A tyrosine next to a glutamate, in a loop just ahead of a helix, is the landmark of this site on eukaryotic translation initiation factor eIF1 from Neoptera, the target of the nanobody described here. All structures and outcomes below were predicted by computer, and none was tested experimentally.

Target sequence: MSIQNLNTFDPFADAIKGSDDDVQDGLVHIRIQQRNGRKTLTTVQGLSSEYDLKKIVRACKKEFACNGTVIEHPEYGEVLQLQGDQRENICQWLTKSGLAKPDQLKVHGF

Starting nanobody: QVQLQESGGGLVQPGGSLRLSCAASGFSVSTNNMSWVRQAPGEGREWVSSIIAVIDQTYYADSVKGRFTIARDNVKNTLYLLMDSLKSDDTAVYYCARSKYPYGDDYSSWGQGTQVTVSS

Modelled complex:
């Protein structure tokens, strides 16, 4: 069980603050959010805007047997949100499916 | 053994239509990303269209968007390219390919191609 206050938490803050990553277009950021007394969440940000994210979420829900949705972030737009720690599953699935190259994936977290 | 065989090319007048077929064996078009690529005489290969298998989503080069349609028949294990409003610039050998990525040049398998000639 992870103890964090998620009401004001921005799970993207440590990856997006104008670092050298700003010049590497096309990176797919995979983050985990553990909340006190709540389910772990995995977020996926940076998939190509040409992909239909609702179709991707639907496929992930079937493949990983988990809940999922597309959320809106004020700065980054549409982001996939999956229930549970899906970091390994989503990395393998994205590369196997051809939706991201292995060197485009950046996994964040503890 | 992986094989791809294109057919359906031919001579057509400007404004005409053709349907190209690509029969696949040794793998399923339902689970593999597929592309059409063309090569005009004396030119390099040009990506035309792709389909991403896992989300069943299609993509097109700007030069053919609105005129060409990529489709597949999972029962017949066949990829199609429906070409409408053909122009002389569409004259090329057309190849189907199994692709790792929808836009890249990372193709794992190729057919032998079918000639499309658009002339008045």
């Amino acid at each position: 069980m992870s103890i964090q206050n998620l009401n004001t938490f921005d799970p993207f803050a440590d990856a997006i603050k104008g670092s050298d990553d700003d010049v590497q277009d096309g990176l797919v950021h995979i983050r985990i959010q553990q909340r006190n007394g709540r389910k772990t969440l995995t977020t996926v940000q940076g998939l190509s805007s040409e992909y239909d994210l609702k179709k991707i979420v639907r496929a992930c829900k079937k493949e990983f047997a988990c809940n999922g949705t597309v959320i809106e972030h004020p700065e980054y737009g549409e982001v996939l949100q999956l229930q549970g720690d899906q970091r390994e599953n989503i990395c393998q699935w994205l590369t196997k499916s051809g939706l991201a190259k292995p060197d485009q994936l950046k996994v964040h977290g503890f | 053994q992986v094989q791809l065989q294109e057919s359906g090319g031919g001579l057509v007048q400007p404004g005409g239509s053709l349907r190209l077929s690509c029969a696949a064996s040794g793998f399923s078009v339902s689970t593999n990303n597929m592309s059409w690529v063309r090569q005009a005489p004396g030119e390099g290969r040009e990506w035309v269209s792709s389909i991403i298998a896992v989300i069943d989503q299609t993509y097109y080069a700007d030069s053919v968007k609105g005129r060409f349609t990529i489709a597949r028949d999972n029962v017949k294990n066949t990829l199609y390219l429906l070409m409408d409003s053909l122009k002389s610039d569409d004259t090329a050998v057309y190849y189907c390919a199994r692709s790792k990525y929808p836009y890249g040049d990372d193709y794992s398998s190729w057919g032998q191609g079918t000639q499309v000639t658009v002339s008045s």

At the start, the binder's I52, Y59 and P102 surrounded that tyrosine, target Y51, while its Q57, Y59 and Y103 hydrogen-bonded to target E50. Binder V54 and I55 rested against the target's helices.

The first mutant combined Y103S and D105G in CDR3 and came out ahead in the prediction. Binder Y103 had lain against target E50, whereas the small serine hydrogen-bonded to target Y51. Position 105 had no stable contact before or after, and neither swap can be credited alone. This became the working design.

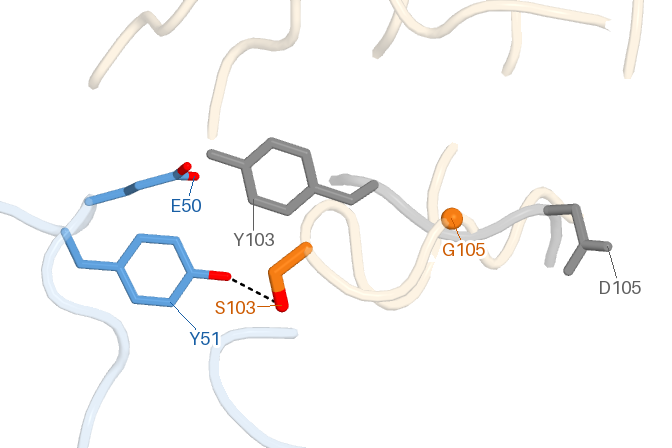
Y103S and D105G with target E50 and Y51, showing old side chains in gray, new ones in orange and target residues in blue. These views use one predicted model apiece and draw its polar contacts as dashes; the description keeps to bonds found in a majority of the models.

Pairing I55R in CDR2 with P102I in CDR3 was predicted to impair binding severely. Binder I55 had nestled against target K55 and I56, while P102 only grazed target G98. The mutant could not be placed reliably, so repulsion between the arginine and target K55 is only a possible explanation.

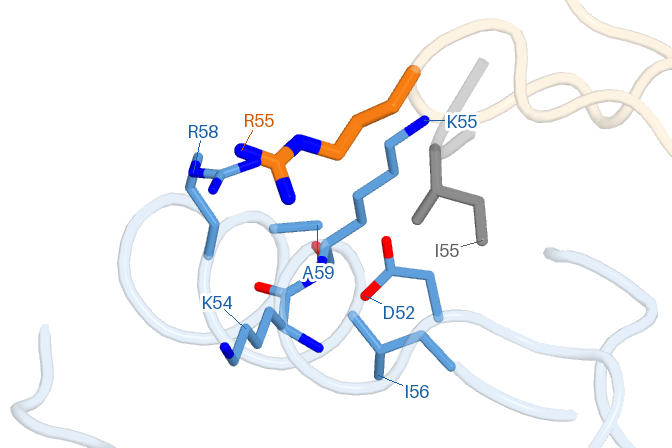
I55R laid onto the earlier pose, near target D52, K55, I56 and R58.

With T58P in CDR2 and P102R in CDR3, predicted affinity was much higher. Where proline had hardly reached the target, R102 formed salt bridges with target D22 and D25, hydrogen-bonded to S48 and Y51, and lay along E50 and Y51. A long, positive side chain plausibly suited this acidic patch. The nanobody also shifted, bringing its framework V37 and R45 onto target I16. Position 58 made no lasting contact either way, though it may have contributed indirectly. Both swaps entered the working design.

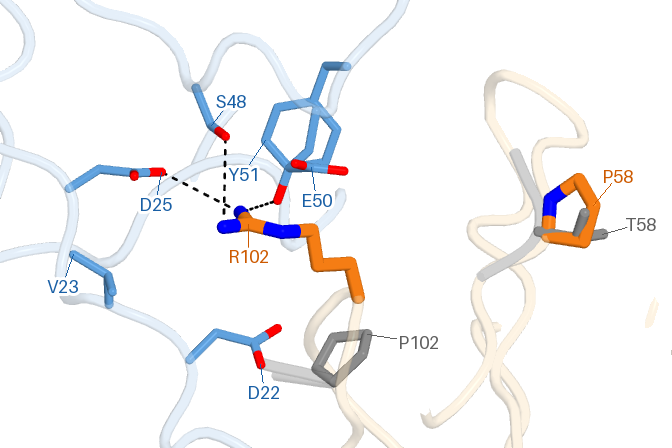
P102R and T58P with target D22, D25, S48, E50 and Y51, the old binder laid onto the new pose.

Y101R, in CDR3, was predicted to be very damaging. The tyrosine had rested against target D20, G98 and K101. Arginine gained salt bridges to target D20 and D25 but put its charge near target K101, and binder K100 and R102 each lost a hydrogen bond. An uncharged ring probably fitted better between these opposite charges.

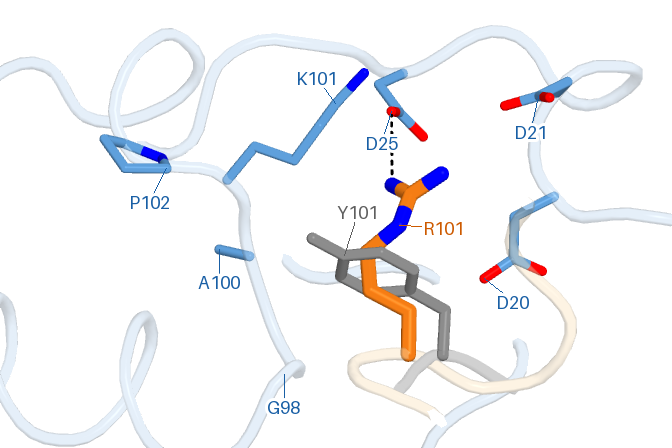
Y101R among target D20, D25, G98 and K101.

The CDR3 swap S103T was predicted to be tolerated, with little net change. Threonine kept serine's hydrogen bonds to target S19 and D20, and leaned on target D22 instead of bonding to it. The two small hydroxyl side chains seemed interchangeable, and the working design kept serine.

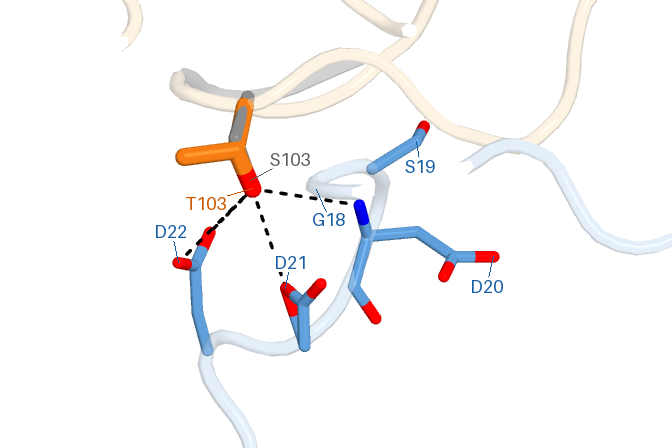
S103T beside target S19, D20 and D22.

At the same position, S103Q came out far behind in the prediction. Glutamine held none of serine's contacts, the pose moved, and the framework lost contacts with target I16 and K17. Its amide apparently could not replace the short hydroxyl in this hydrogen-bond network.

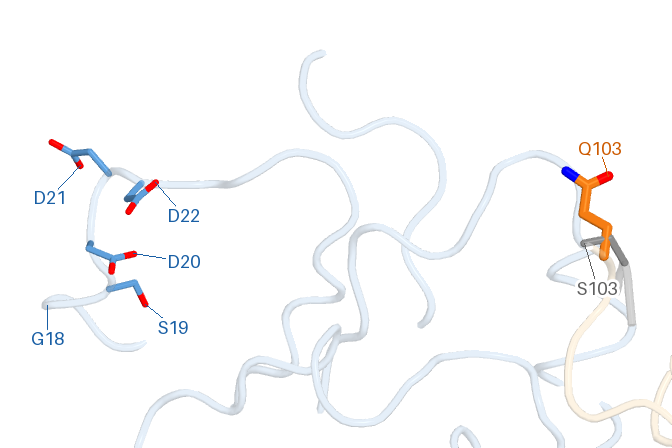
S103Q with the target stretch from G18 to D22.

The CDR2 mutant carrying I52L and Q57K was much less likely to bind, by the model. Isoleucine had only brushed target S97 and L99, and leucine now met target Y51. Lysine lay against target E50 but gave up glutamine's hydrogen bond to the target D52 backbone. Binder Y59 and K100 also lost bonds to the target backbone, which may have outweighed the added packing.

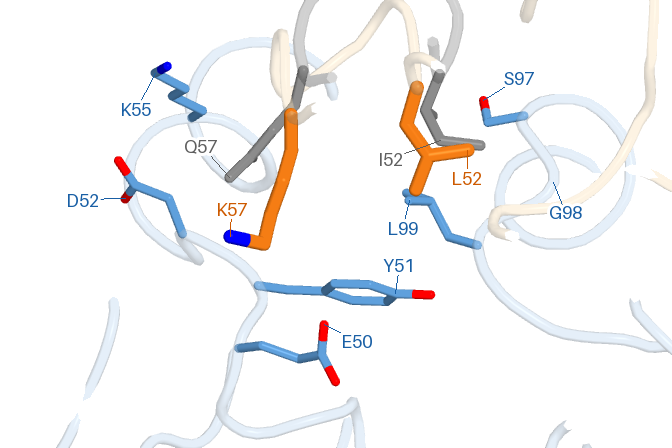
Q57K and I52L near target E50, Y51, D52 and L99.

Y107W, late in CDR3, left predicted affinity much lower. Tyrosine had touched target I16 and S19 and hydrogen-bonded to S19. Tryptophan kept only the I16 contact, and binder R102 lost its salt bridge to target D25. The larger ring, lacking a hydroxyl, probably could not serve both the greasy neighbour and the polar one.

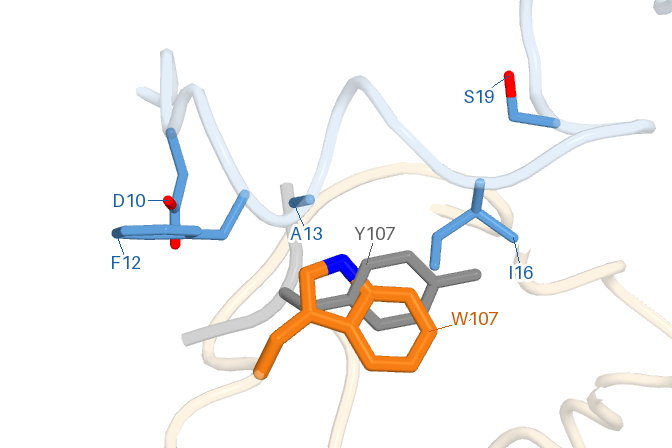
Y107W with target F12, I16 and S19.

Together, the CDR3 swaps K100E and R102G were predicted to be highly damaging. Binder K100 had hydrogen-bonded to the backbone of target T95 and K96, near a helix end where exposed carbonyls generally favor a positive donor. Glutamate merely skimmed target G98. Glycine replaced the whole R102 network with a backbone hydrogen bond to that same G98, and the pose shifted. Either loss could have mattered.

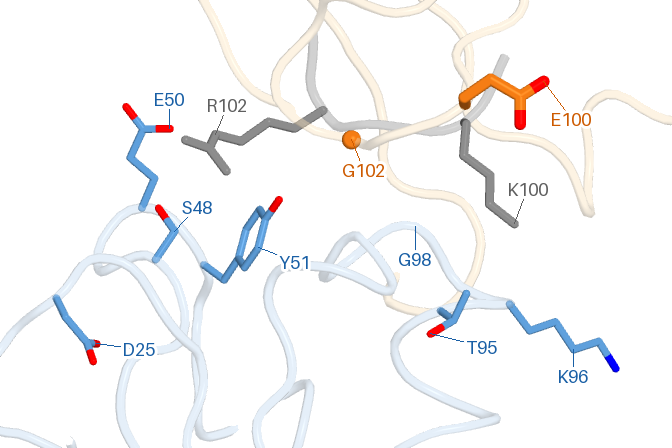
R102G and K100E with target D25, E50, Y51, T95, K96 and G98.

Y59I in CDR2 with K100S in CDR3 came out behind in the prediction. Isoleucine still touched target E50 but lost tyrosine's hydrogen bond to that residue's backbone and its contact with target Y51. Serine seemed too short to reach target T95 and K96 as lysine had. The nanobody moved, gaining CDR2 contacts around target Y51 and losing framework ones at target I16 and K17.

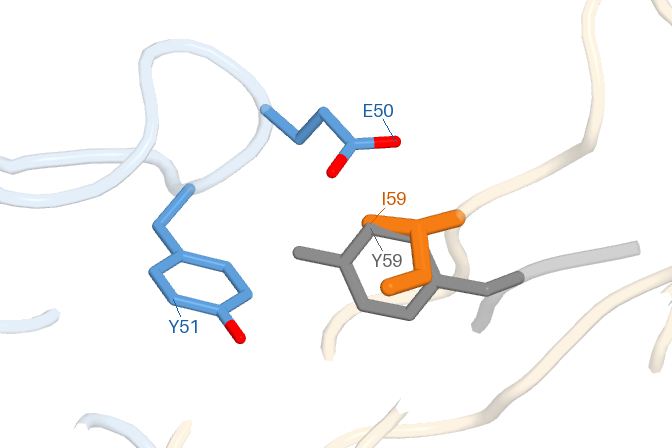
Y59I beside target E50 and Y51.

The adjacent CDR3 swaps S103N and G104F were predicted to impair binding greatly. Serine's bonds to target S19, D20 and D22 disappeared, and both new residues scarcely reached D20. As the pose changed, binder K100 let go of target T95 and K96. Replacing a flexible glycine may have reshaped the loop, but its effect cannot be separated from the asparagine's.

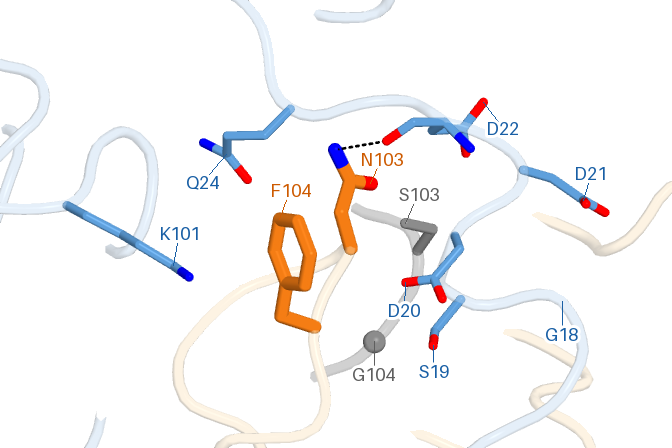
S103N and G104F near target S19, D20 and D22.

G104Q alone made the nanobody far less likely to bind, by the model. Glycine had made only glancing contact with target S19 and D20, whereas glutamine hydrogen-bonded to target D14 and D21. The pose shifted, however, and binder W47 and K100 lost contacts. Glycine's value here probably lay in the loop shape it allowed.

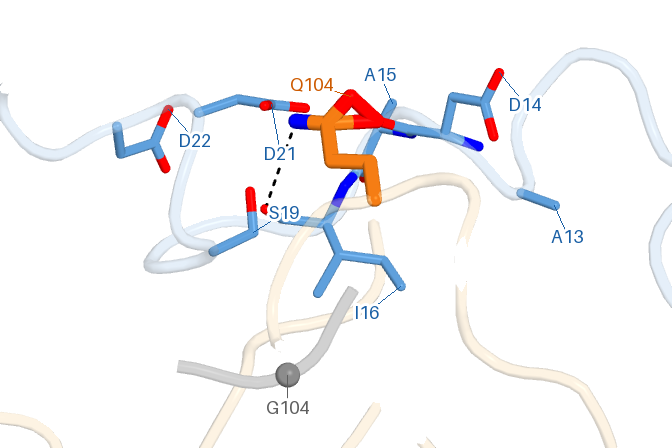
G104Q with target D14, S19 and D21, the old binder laid onto the new pose.

One position along, G105N gave a far lower predicted affinity. The glycine backbone had hydrogen-bonded to target S19, but asparagine made no stable contact. Binder S103 and D106 picked up target K101, while Y59 and K100 lost bonds to the target backbone. This turn, too, may have depended on glycine's freedom.

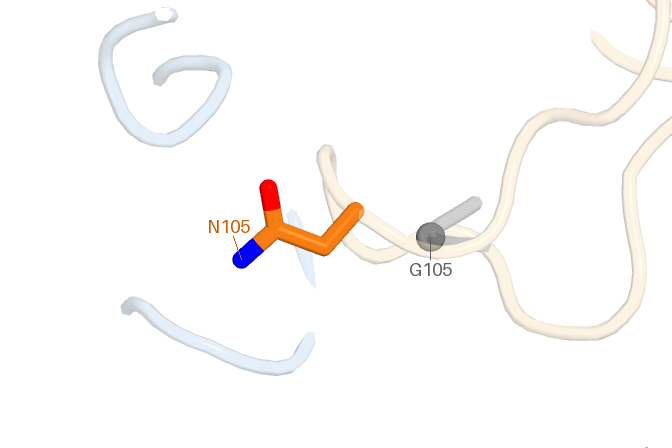
G105N, the old binder laid onto the new pose, with no target residue close enough to draw.

The CDR3 swap S103R was predicted to improve binding. Arginine kept the main-chain hydrogen bonds to target S19 and D20, gave up serine's bond to target D22, and settled against target S19 and V23. It formed no salt bridge, so the gain may have come from packing or from general attraction to this acidic loop. Size alone cannot explain the position, and the contacts do not show why arginine held the backbone bonds when glutamine did not. The swap joined the working design.

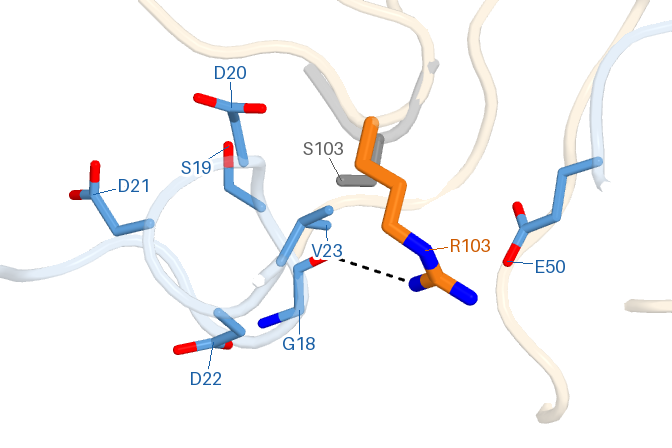
S103R with target S19, D20, D22 and V23.

Combining K100D and R102G in CDR3 put the mutant far behind in the prediction. Aspartate lost lysine's bonds to target T95 and K96. Binder R102, by now salt-bridged to target D25 and E50, gave way to a glycine bonded only to the target G98 backbone, and the pose moved. This echoed the K100E mutant, but both included R102G, so neither isolated the cost of an acid at 100.

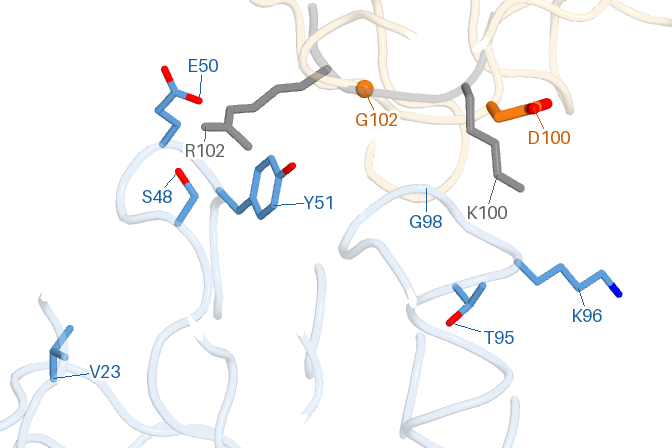
R102G and K100D with target S48, E50, Y51, T95, K96 and G98.

N33E in CDR1 with G104N in CDR3 was predicted to be severely damaging. Binder N33 had hydrogen-bonded to the backbone of target S97, and G104 had sat lightly by target S19 and D20. No trustworthy pose emerged, so contacts cannot explain the result. Glutamate's inability to donate a side-chain hydrogen bond and the loss of glycine are both candidates.

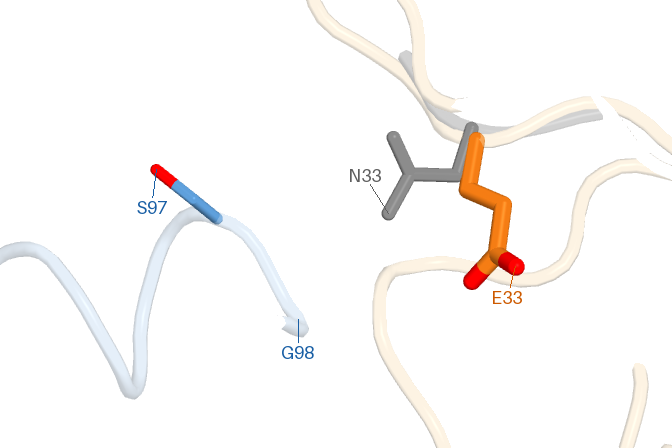
N33E laid onto the earlier pose, beside target S97 and G98.

The best design overall was the working design reached with S103R. Relative to the start it carried T58P, P102R, Y103R and D105G, and it came out far ahead in the prediction, with a confidently modelled interface.

Final nanobody: QVQLQESGGGLVQPGGSLRLSCAASGFSVSTNNMSWVRQAPGEGREWVSSIIAVIDQPYYADSVKGRFTIARDNVKNTLYLLMDSLKSDDTAVYYCARSKYRRGGDYSSWGQGTQVTVSS

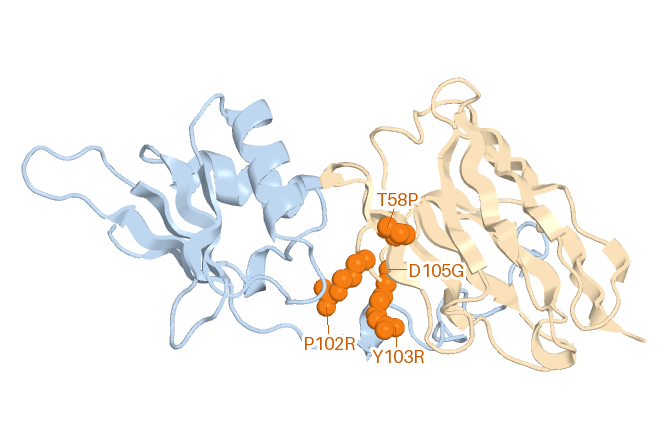
The whole final complex, with the target pale blue, the binder pale orange and side chains that differ from the start as orange spheres.

For this target, the predictions favored a binder with arginine at 102, reaching target D25, S48, E50 and Y51. Beside it they favored lysine at 100 for the target backbone at T95 and K96, and tyrosine over arginine at 101. Position 103 did best with arginine and accepted serine or threonine, all of which preserved backbone pairing with target D20. Glycines at 104 and 105 and tyrosine at 107 suited the target loop around S19, while the binder's framework V37, R45, E46, W47 and W110 met target I16 to S19.

Elsewhere, the favored binder kept N33, Q57 and Y59 as hydrogen-bond partners for the target backbone, and hydrophobic V54 and I55 against the helices, though none of these was varied alone. The predictions argued against replacing either glycine, putting an amide at 103, enlarging the ring at 107, or removing the positive charges at 100 and 102 together. New contacts were often not enough when existing hydrogen bonds were lost elsewhere.